Nanobody mutations against a PilZ domain-containing protein

The surface covered by the nanobody lay mostly on the target's strands, with loops around them. It included an exposed tryptophan and phenylalanine, along with charged and small polar residues. The target was a PilZ domain-containing protein from an Acidobacteriota bacterium.

Target sequence: MVTPFFDDAKDSAGRILPRHIFEARIGIRLQRGRQRLTLHGWTRDFSESGLGAFVAEALVLGELVTLEVPLPNCDKQVIPAKIARVLGTECGFQFTALSAEQRTRIRAALKAHPVIPYHSKGQ

Starting nanobody: QVQLVETGGGSVQAGDSLTLSCAASERNPDDRIAGWYRQVPGKEREPVAALFEIRGTTNYADSVEGRFTISRDNAKNTMYLRMSSLKPEDTAVYYCAAFIRSSGSRARSYWGQGTQVTVSS

The two are predicted to dock like this:
Amino acid sequence: MVTPFFDDAKDSAGRILPRHIFEARIGIRLQRGRQRLTLHGWTRDFSESGLGAFVAEALVLGELVTLEVPLPNCDKQVIPAKIARVLGTECGFQFTALSAEQRTRIRAALKAHPVIPYHSKGQ
Amino acid sequence: QVQLVETGGGSVQAGDSLTLSCAASERNPDDRIAGWYRQVPGKEREPVAALFEIRGTTNYADSVEGRFTISRDNAKNTMYLRMSSLKPEDTAVYYCAAFIRSSGSRARSYWGQGTQVTVSS
């Protein structure tokens, strides 16, 4: 089953998690065969369960990665994730393991970033 | 089809400044991110600076923060990268890029052909 990232991410009660604007440079560490790669992306949005980004390099659904995410007012967070959506250069990452501290930091960061309403394409 | 053309590259000495330009053949209203990448031979292209179109915010690689400034002149459909306090490690081919969302289907990207920046110590 493909886990939706932008529109269908849900909380533990099954409610759709809100997405917030998040515009940052992230690191993406992965391994393909014997090769270790560090790629980068420009994020578009995030939620409690993941983030969306533009990545110039091709990524494959299901790849396991380690994200380096620059949350405001704290050190860069190192977050394991899975690639859950790929549409051209746009990729969705699902966080696979968050510590309690990381979850708290993500929630604080979400409060500082505007929510993306479902049908708002405004200014 | 949108064409991106970089100009302004060249050879300079450490401490100098350069400004790169990226002219677009037309404005694309679906642009989401416009930015600059650089590539050293044998390495992956890395993002250097971006302008996020929705909020008009900017972001930079740590290695260039405080030294590089991205900007845009919408009347000229031209994006700029002002590079100051240049270092030998800034030597690379610089590419401009735009990342867009096609209506109804796929995100796409457009890339320039690149301009060489060489910084001698």

Numbering runs sequentially along each chain, without an antibody scheme. All structures and binding changes were computed, and none was checked by measurement. Each round mutated the working design, the best nanobody so far, and was compared with it.

In round 1, target engagement by the variant with Arg55 to Pro, Phe99 to Leu and Ser105 to Arg was predicted to wane sharply. Arg55 in CDR2 had rested on target Ile21, Glu23 and Pro114, and Phe99 in CDR3 on target Phe54, Ala56 and Thr89, while Ser105 only grazed the target. No reliable complex emerged, but a constrained backbone and a lost aromatic ring were both plausible costs.

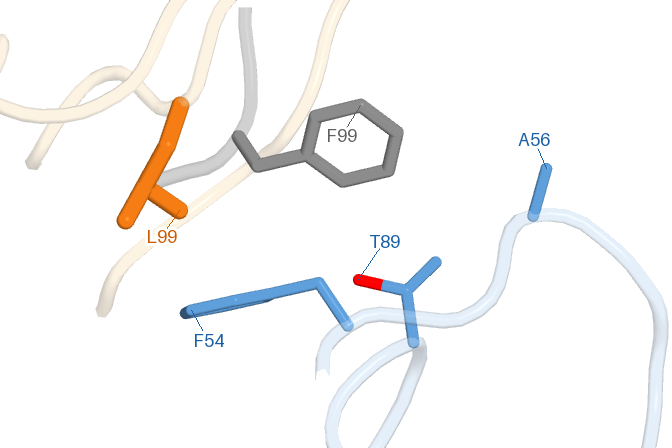
Phe99 to Leu, overlaid on the earlier pose near target Phe54, Ala56 and Thr89, with the old side chain gray, the new one orange and target residues blue. Only one of the repeated predictions is pictured each time, with dashes for its possible hydrogen bonds; the text goes by what most predictions agree on, which may be fewer bonds.

For round 2, the model suggested that Arg32 to Asn, Phe52 to Gly and Ala107 to Arg left affinity far lower, with no dependable pose. Arg32 in CDR1 had leaned on target Phe54, and Ala107 in CDR3 on target Glu90. Glycine removed the CDR2 ring covering target Glu23, Ala24 and Trp42, perhaps leaving a gap.

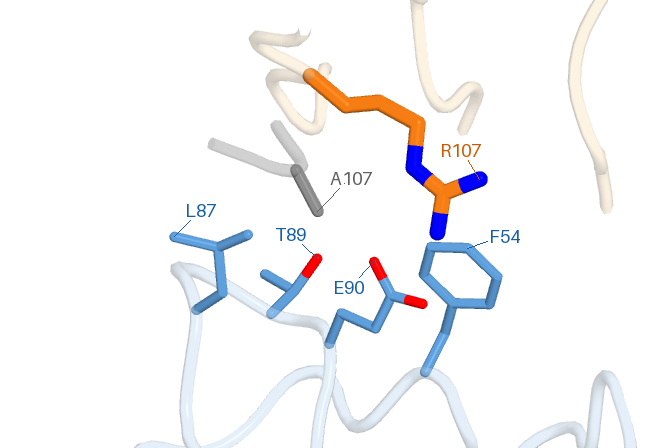
Ala107 to Arg, overlaid on the earlier pose near target Phe54, Thr89 and Glu90.

Round 3 put Ile54 to Arg, Thr57 to Arg and Ala107 to Thr on the binder, and predicted binding went down. Ile54 had been marginal, whereas Thr57 had hydrogen-bonded to target Glu23. Arginine might have been too long to replace that short link, though the pose was too uncertain to tell.

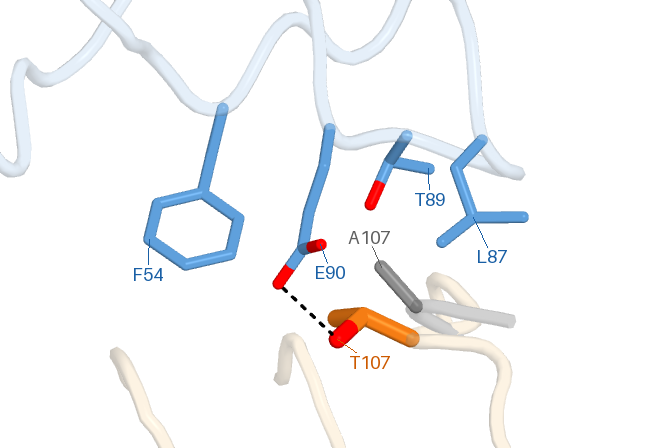
Ala107 to Thr beside target Phe54, Leu87, Thr89 and Glu90.

What Arg55 to Tyr, Asn59 to Glu and Arg101 to His produced in round 4 was much weaker predicted binding. Asn59 in CDR2 had lain against target Ala24 and Trp42, and Arg101 in CDR3 had formed a salt bridge with target Glu90. The variant could not be placed reliably, but its shift toward negative charge may have suited these acidic patches poorly.

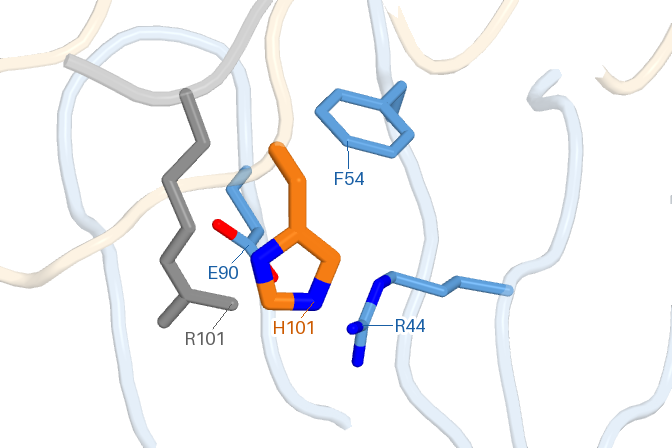
Arg101 to His, overlaid on the earlier pose near target Arg44, Phe54 and Glu90.

In round 5, Ala50 to Ser, Ala107 to Ser and Arg108 to Lys led to a large predicted affinity loss and no convincing complex. Ala50 in CDR2 had sat against target Trp42, where a hydroxyl might be costly to bury. Arg108 had only brushed target Thr89.

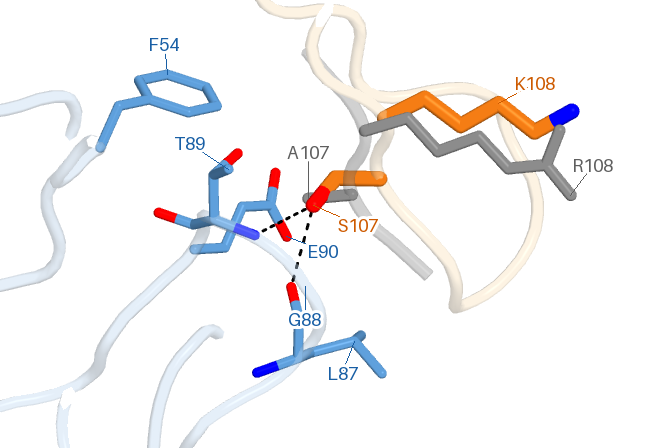
Ala107 to Ser and Arg108 to Lys near target Leu87, Thr89 and Glu90.

The round 6 variant, Phe99 to Val, Ala107 to Gln and Arg108 to Tyr, was probably a far worse binder by the calculation. Its placement was unresolved. Valine may have been too short to reach target Phe54, Ala56 and Thr89, and glutamine too long for the space beside target Glu90.

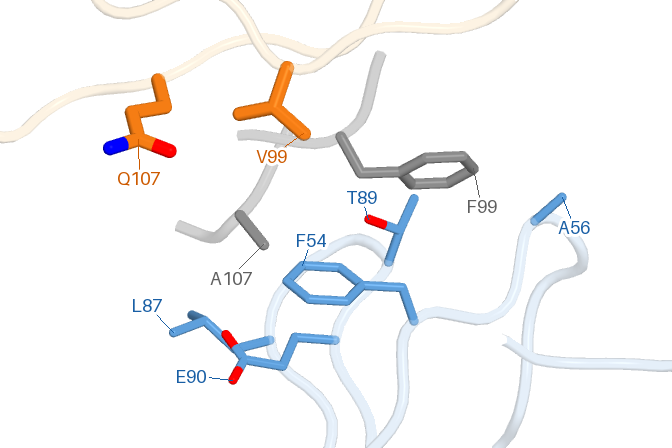
Phe99 to Val and Ala107 to Gln, overlaid on the earlier pose near target Phe54, Ala56 and Glu90.

With Phe52 to Glu alone in round 7, predicted engagement fell steeply. This single mutation was enough to lose a credible pose. The likely reasons were the missing ring against target Trp42 and Ala24, and a new negative charge beside target Glu23.

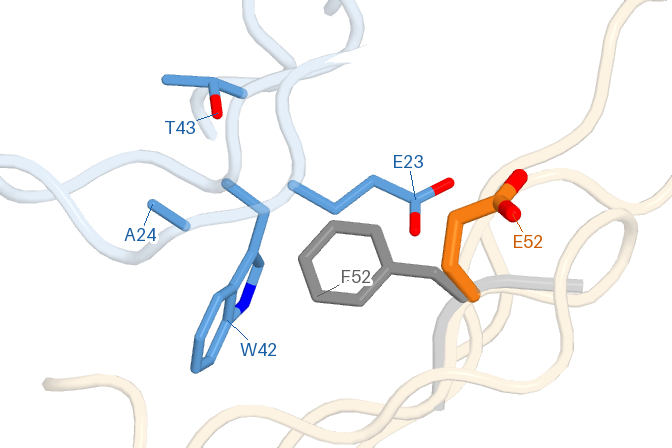
Phe52 to Glu, overlaid on the earlier pose near target Glu23, Ala24 and Trp42.

In round 8, the model indicated that Ala50 to Thr, Asn59 to Glu and Arg106 to Asp left affinity much lower, without a settled pose. Positions 50 and 59 both bordered target Trp42, and Arg106 in CDR3 had lain on target Leu87. Added polar and acidic groups probably suited these nonpolar partners badly.

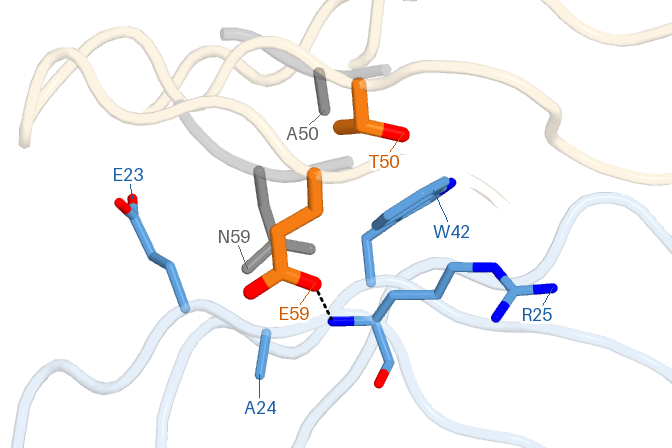
Asn59 to Glu and Ala50 to Thr near target Ala24, Arg25 and Trp42.

Round 9 placed Ile33 to Val, Arg55 to Thr and Ala107 to Thr on the binder, and predicted binding went up. Val33 in CDR1 still touched target Trp42 and Phe54. Thr55 gave up target Pro114 but kept Ile21 and added a hydrogen bond to Glu23. Thr107 packed against target Phe54, hydrogen-bonded to Glu90 and made backbone hydrogen bonds with Thr89, while the binder's Arg101 lost its salt bridge. Short hydroxyl side chains seemed to suit both glutamates, although no mutation could be credited individually and Thr107 had also featured in round 3. All three entered the working design.

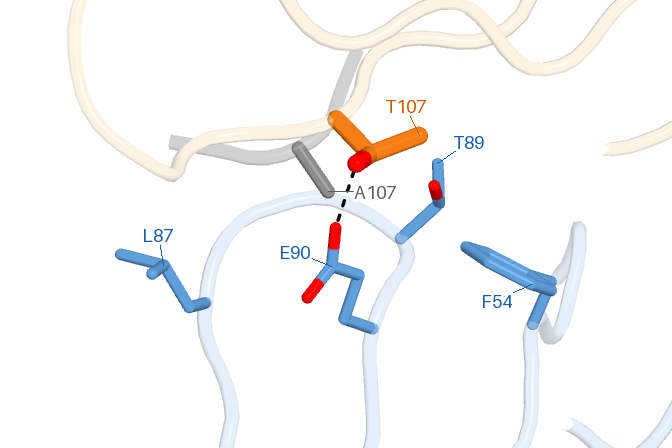
Ala107 to Thr among target Phe54, Leu87, Thr89 and Glu90.

In round 10, Phe52 to Leu, Asn59 to Ser and Phe99 to Val produced far weaker computed binding and no trustworthy complex. All three side chains shrank, which presumably thinned the packing over target Trp42 and Phe54 despite the hydrophobic character of leucine and valine.

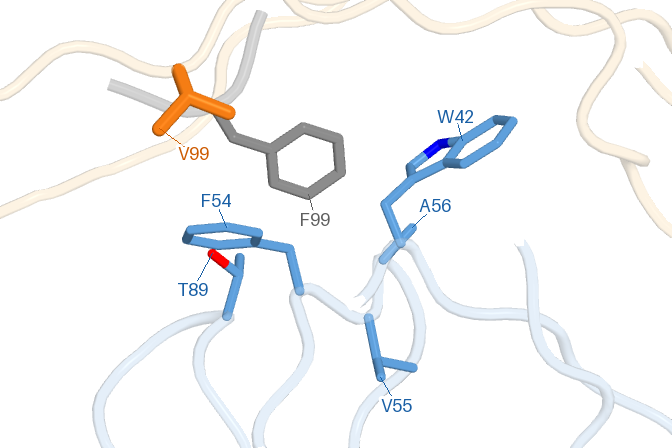
Phe99 to Val, overlaid on the earlier pose near target Phe54, Ala56 and Thr89.

Thr57 to Ser, alone in round 11, brought a predicted affinity gain. In the working design Thr57 now scarcely reached target Glu23, and serine restored the hydrogen bond. The binder's Pro47 and Asn59 also gained hydrogen bonds with target Arg25. Dropping the methyl group may have let the hydroxyl and its neighbours settle closer. Ser57 was carried forward.

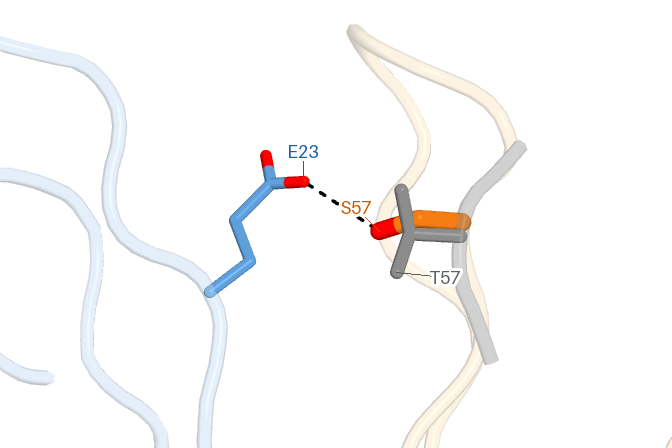
Thr57 to Ser beside target Glu23.

The round 12 variant, Ile54 to Arg, Ser105 to Gly and Arg108 to Leu, was predicted to be a better binder. Ile54 had only skimmed target Val2, whereas Arg54 packed on target Ile21, plausibly through its long aliphatic stem. Positions 105 and 108 stayed peripheral, so contacts revealed little about their share. All three were kept. With Arg54 and Thr107 now both accepted, Arg57 became the likeliest liability in round 3.

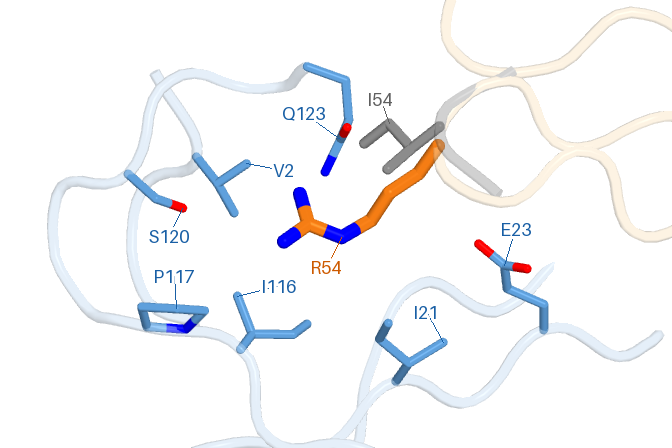
Ile54 to Arg near target Val2, Ile21 and Glu23.

In round 13, engagement by the variant with Val33 to Thr, Arg106 to Tyr and Thr107 to Val was predicted to weaken greatly. Thr33 lost target Trp42, and the binder's Arg32 left target Phe54. Val107 kept its backbone bonds and added one to target Leu87, but had no hydroxyl for Glu90. Tyr106 reached target Gly88, and Arg101 regained its salt bridge while approaching the like-charged target Arg44. The additions apparently could not offset the losses.

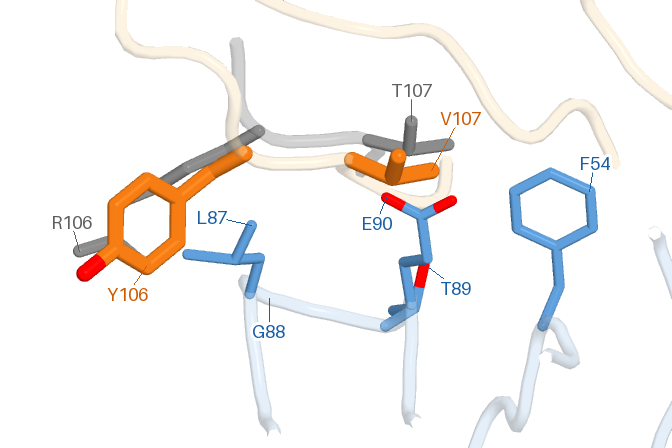
Thr107 to Val and Arg106 to Tyr against target Leu87, Gly88, Thr89 and Glu90.

For round 14, the model suggested that Arg54 to Lys, Phe99 to Leu and Thr107 to Asp left affinity far lower. No firm pose was found. Aspartate would face target Glu90 with a like charge in place of a hydrogen-bond donor, and position 99 again lacked its ring.

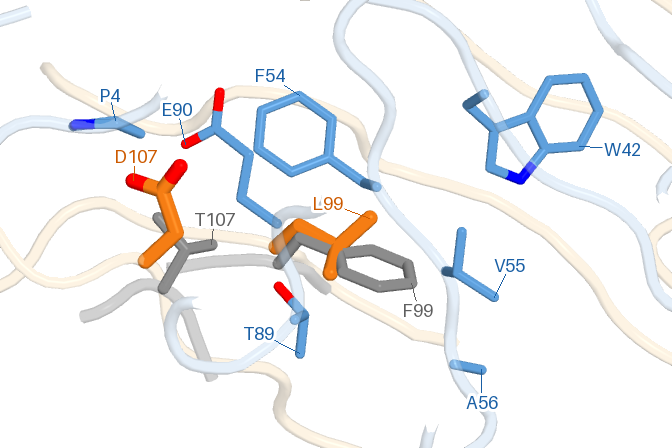
Thr107 to Asp and Phe99 to Leu near target Phe54, Thr89 and Glu90.

Round 15 put Thr55 to His, Phe99 to Ala and Thr107 to Asn on the binder, and predicted binding dropped sharply, with the pose left uncertain. Histidine and asparagine can donate hydrogen bonds, but perhaps not with threonine's geometry toward target Glu23 and Glu90. Alanine also removed most of the bulk facing target Phe54.

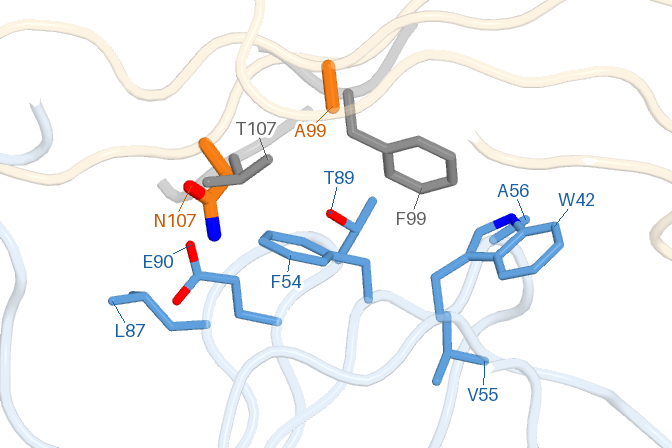
Thr107 to Asn and Phe99 to Ala, overlaid on the earlier pose near target Phe54, Thr89 and Glu90.

What Arg101 to Met produced in round 16 was essentially unaltered predicted binding. By then Arg101 only glanced off target Met1, and methionine made no persistent contact, so the position appeared to contribute little. The working design kept arginine.

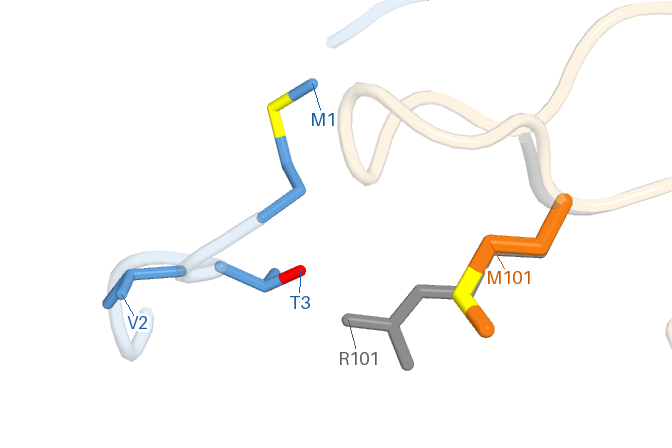
Arg101 to Met near target Met1, Val2 and Thr3.

In round 17, Phe52 to Trp, Phe99 to His and Ser109 to Phe gave a large predicted affinity loss. Trp52 added contact with target Ala24 and a hydrogen bond to the Thr43 backbone. His99 reached target Val55 and hydrogen-bonded to Thr89, and Phe109 met target Ala56. However, the binder's framework residues Glu46 and Pro47 lost their salt bridge and hydrogen bond to target Arg25. The added bulk may have pushed the nanobody off that anchor.

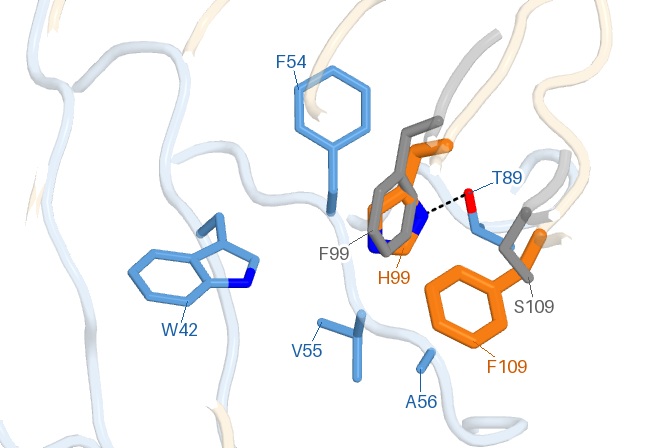
Phe99 to His and Ser109 to Phe beside target Phe54, Val55, Ala56 and Thr89.

The round 18 variant, Phe52 to Lys, Arg54 to Leu and Ser57 to Arg, was probably a much worse binder according to the model, which could not position it reliably. Positive charges near target Glu23 apparently did not replace the ring on target Trp42 or the short serine hydrogen bond.

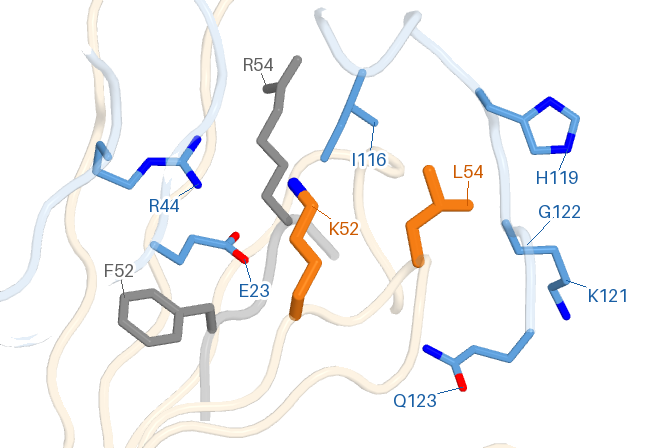
Phe52 to Lys and Arg54 to Leu near target Glu23 and Arg44.

The best design overall came from round 12, with a confidently modelled interface and predicted binding far above the start. It carried Ile33 to Val, Ile54 to Arg, Arg55 to Thr, Thr57 to Ser, Ser105 to Gly, Ala107 to Thr and Arg108 to Leu.

Final nanobody: QVQLVETGGGSVQAGDSLTLSCAASERNPDDRVAGWYRQVPGKEREPVAALFERTGSTNYADSVEGRFTISRDNAKNTMYLRMSSLKPEDTAVYYCAAFIRSSGGRTLSYWGQGTQVTVSS

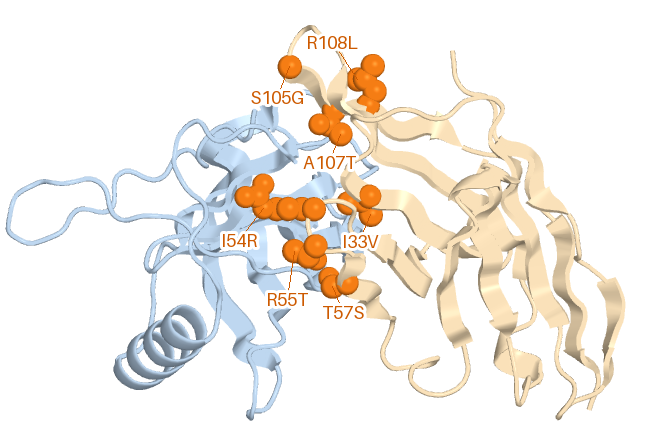
The whole final complex, with the target pale blue, the binder pale orange and side chains that differ from the start as orange spheres.

The predictions favored close packing over the target's two aromatics. Target Trp42 was enclosed by the binder's Val33, Pro47, Ala50, Phe52 and Asn59, with a hydrogen bond from Tyr37, and target Phe54 by Arg32, Val33, Phe99 and Thr107. Every variant replacing Phe52 or Phe99 fared far worse, though only Phe52 was changed alone.

Around that core, they favored short hydroxyl side chains: binder Thr55 and Ser57 for target Glu23, and Thr107 for target Glu90, with its backbone paired to target Thr89. They also favored keeping framework Glu46 and Pro47 on target Arg25, while binder position 101 seemed tolerant. They argued against acids facing the target's glutamates, arginine at binder position 57, polar replacements at binder positions 33 and 50, and extra bulk that cost the Arg25 anchor, although most of these cautions rested on combined mutations.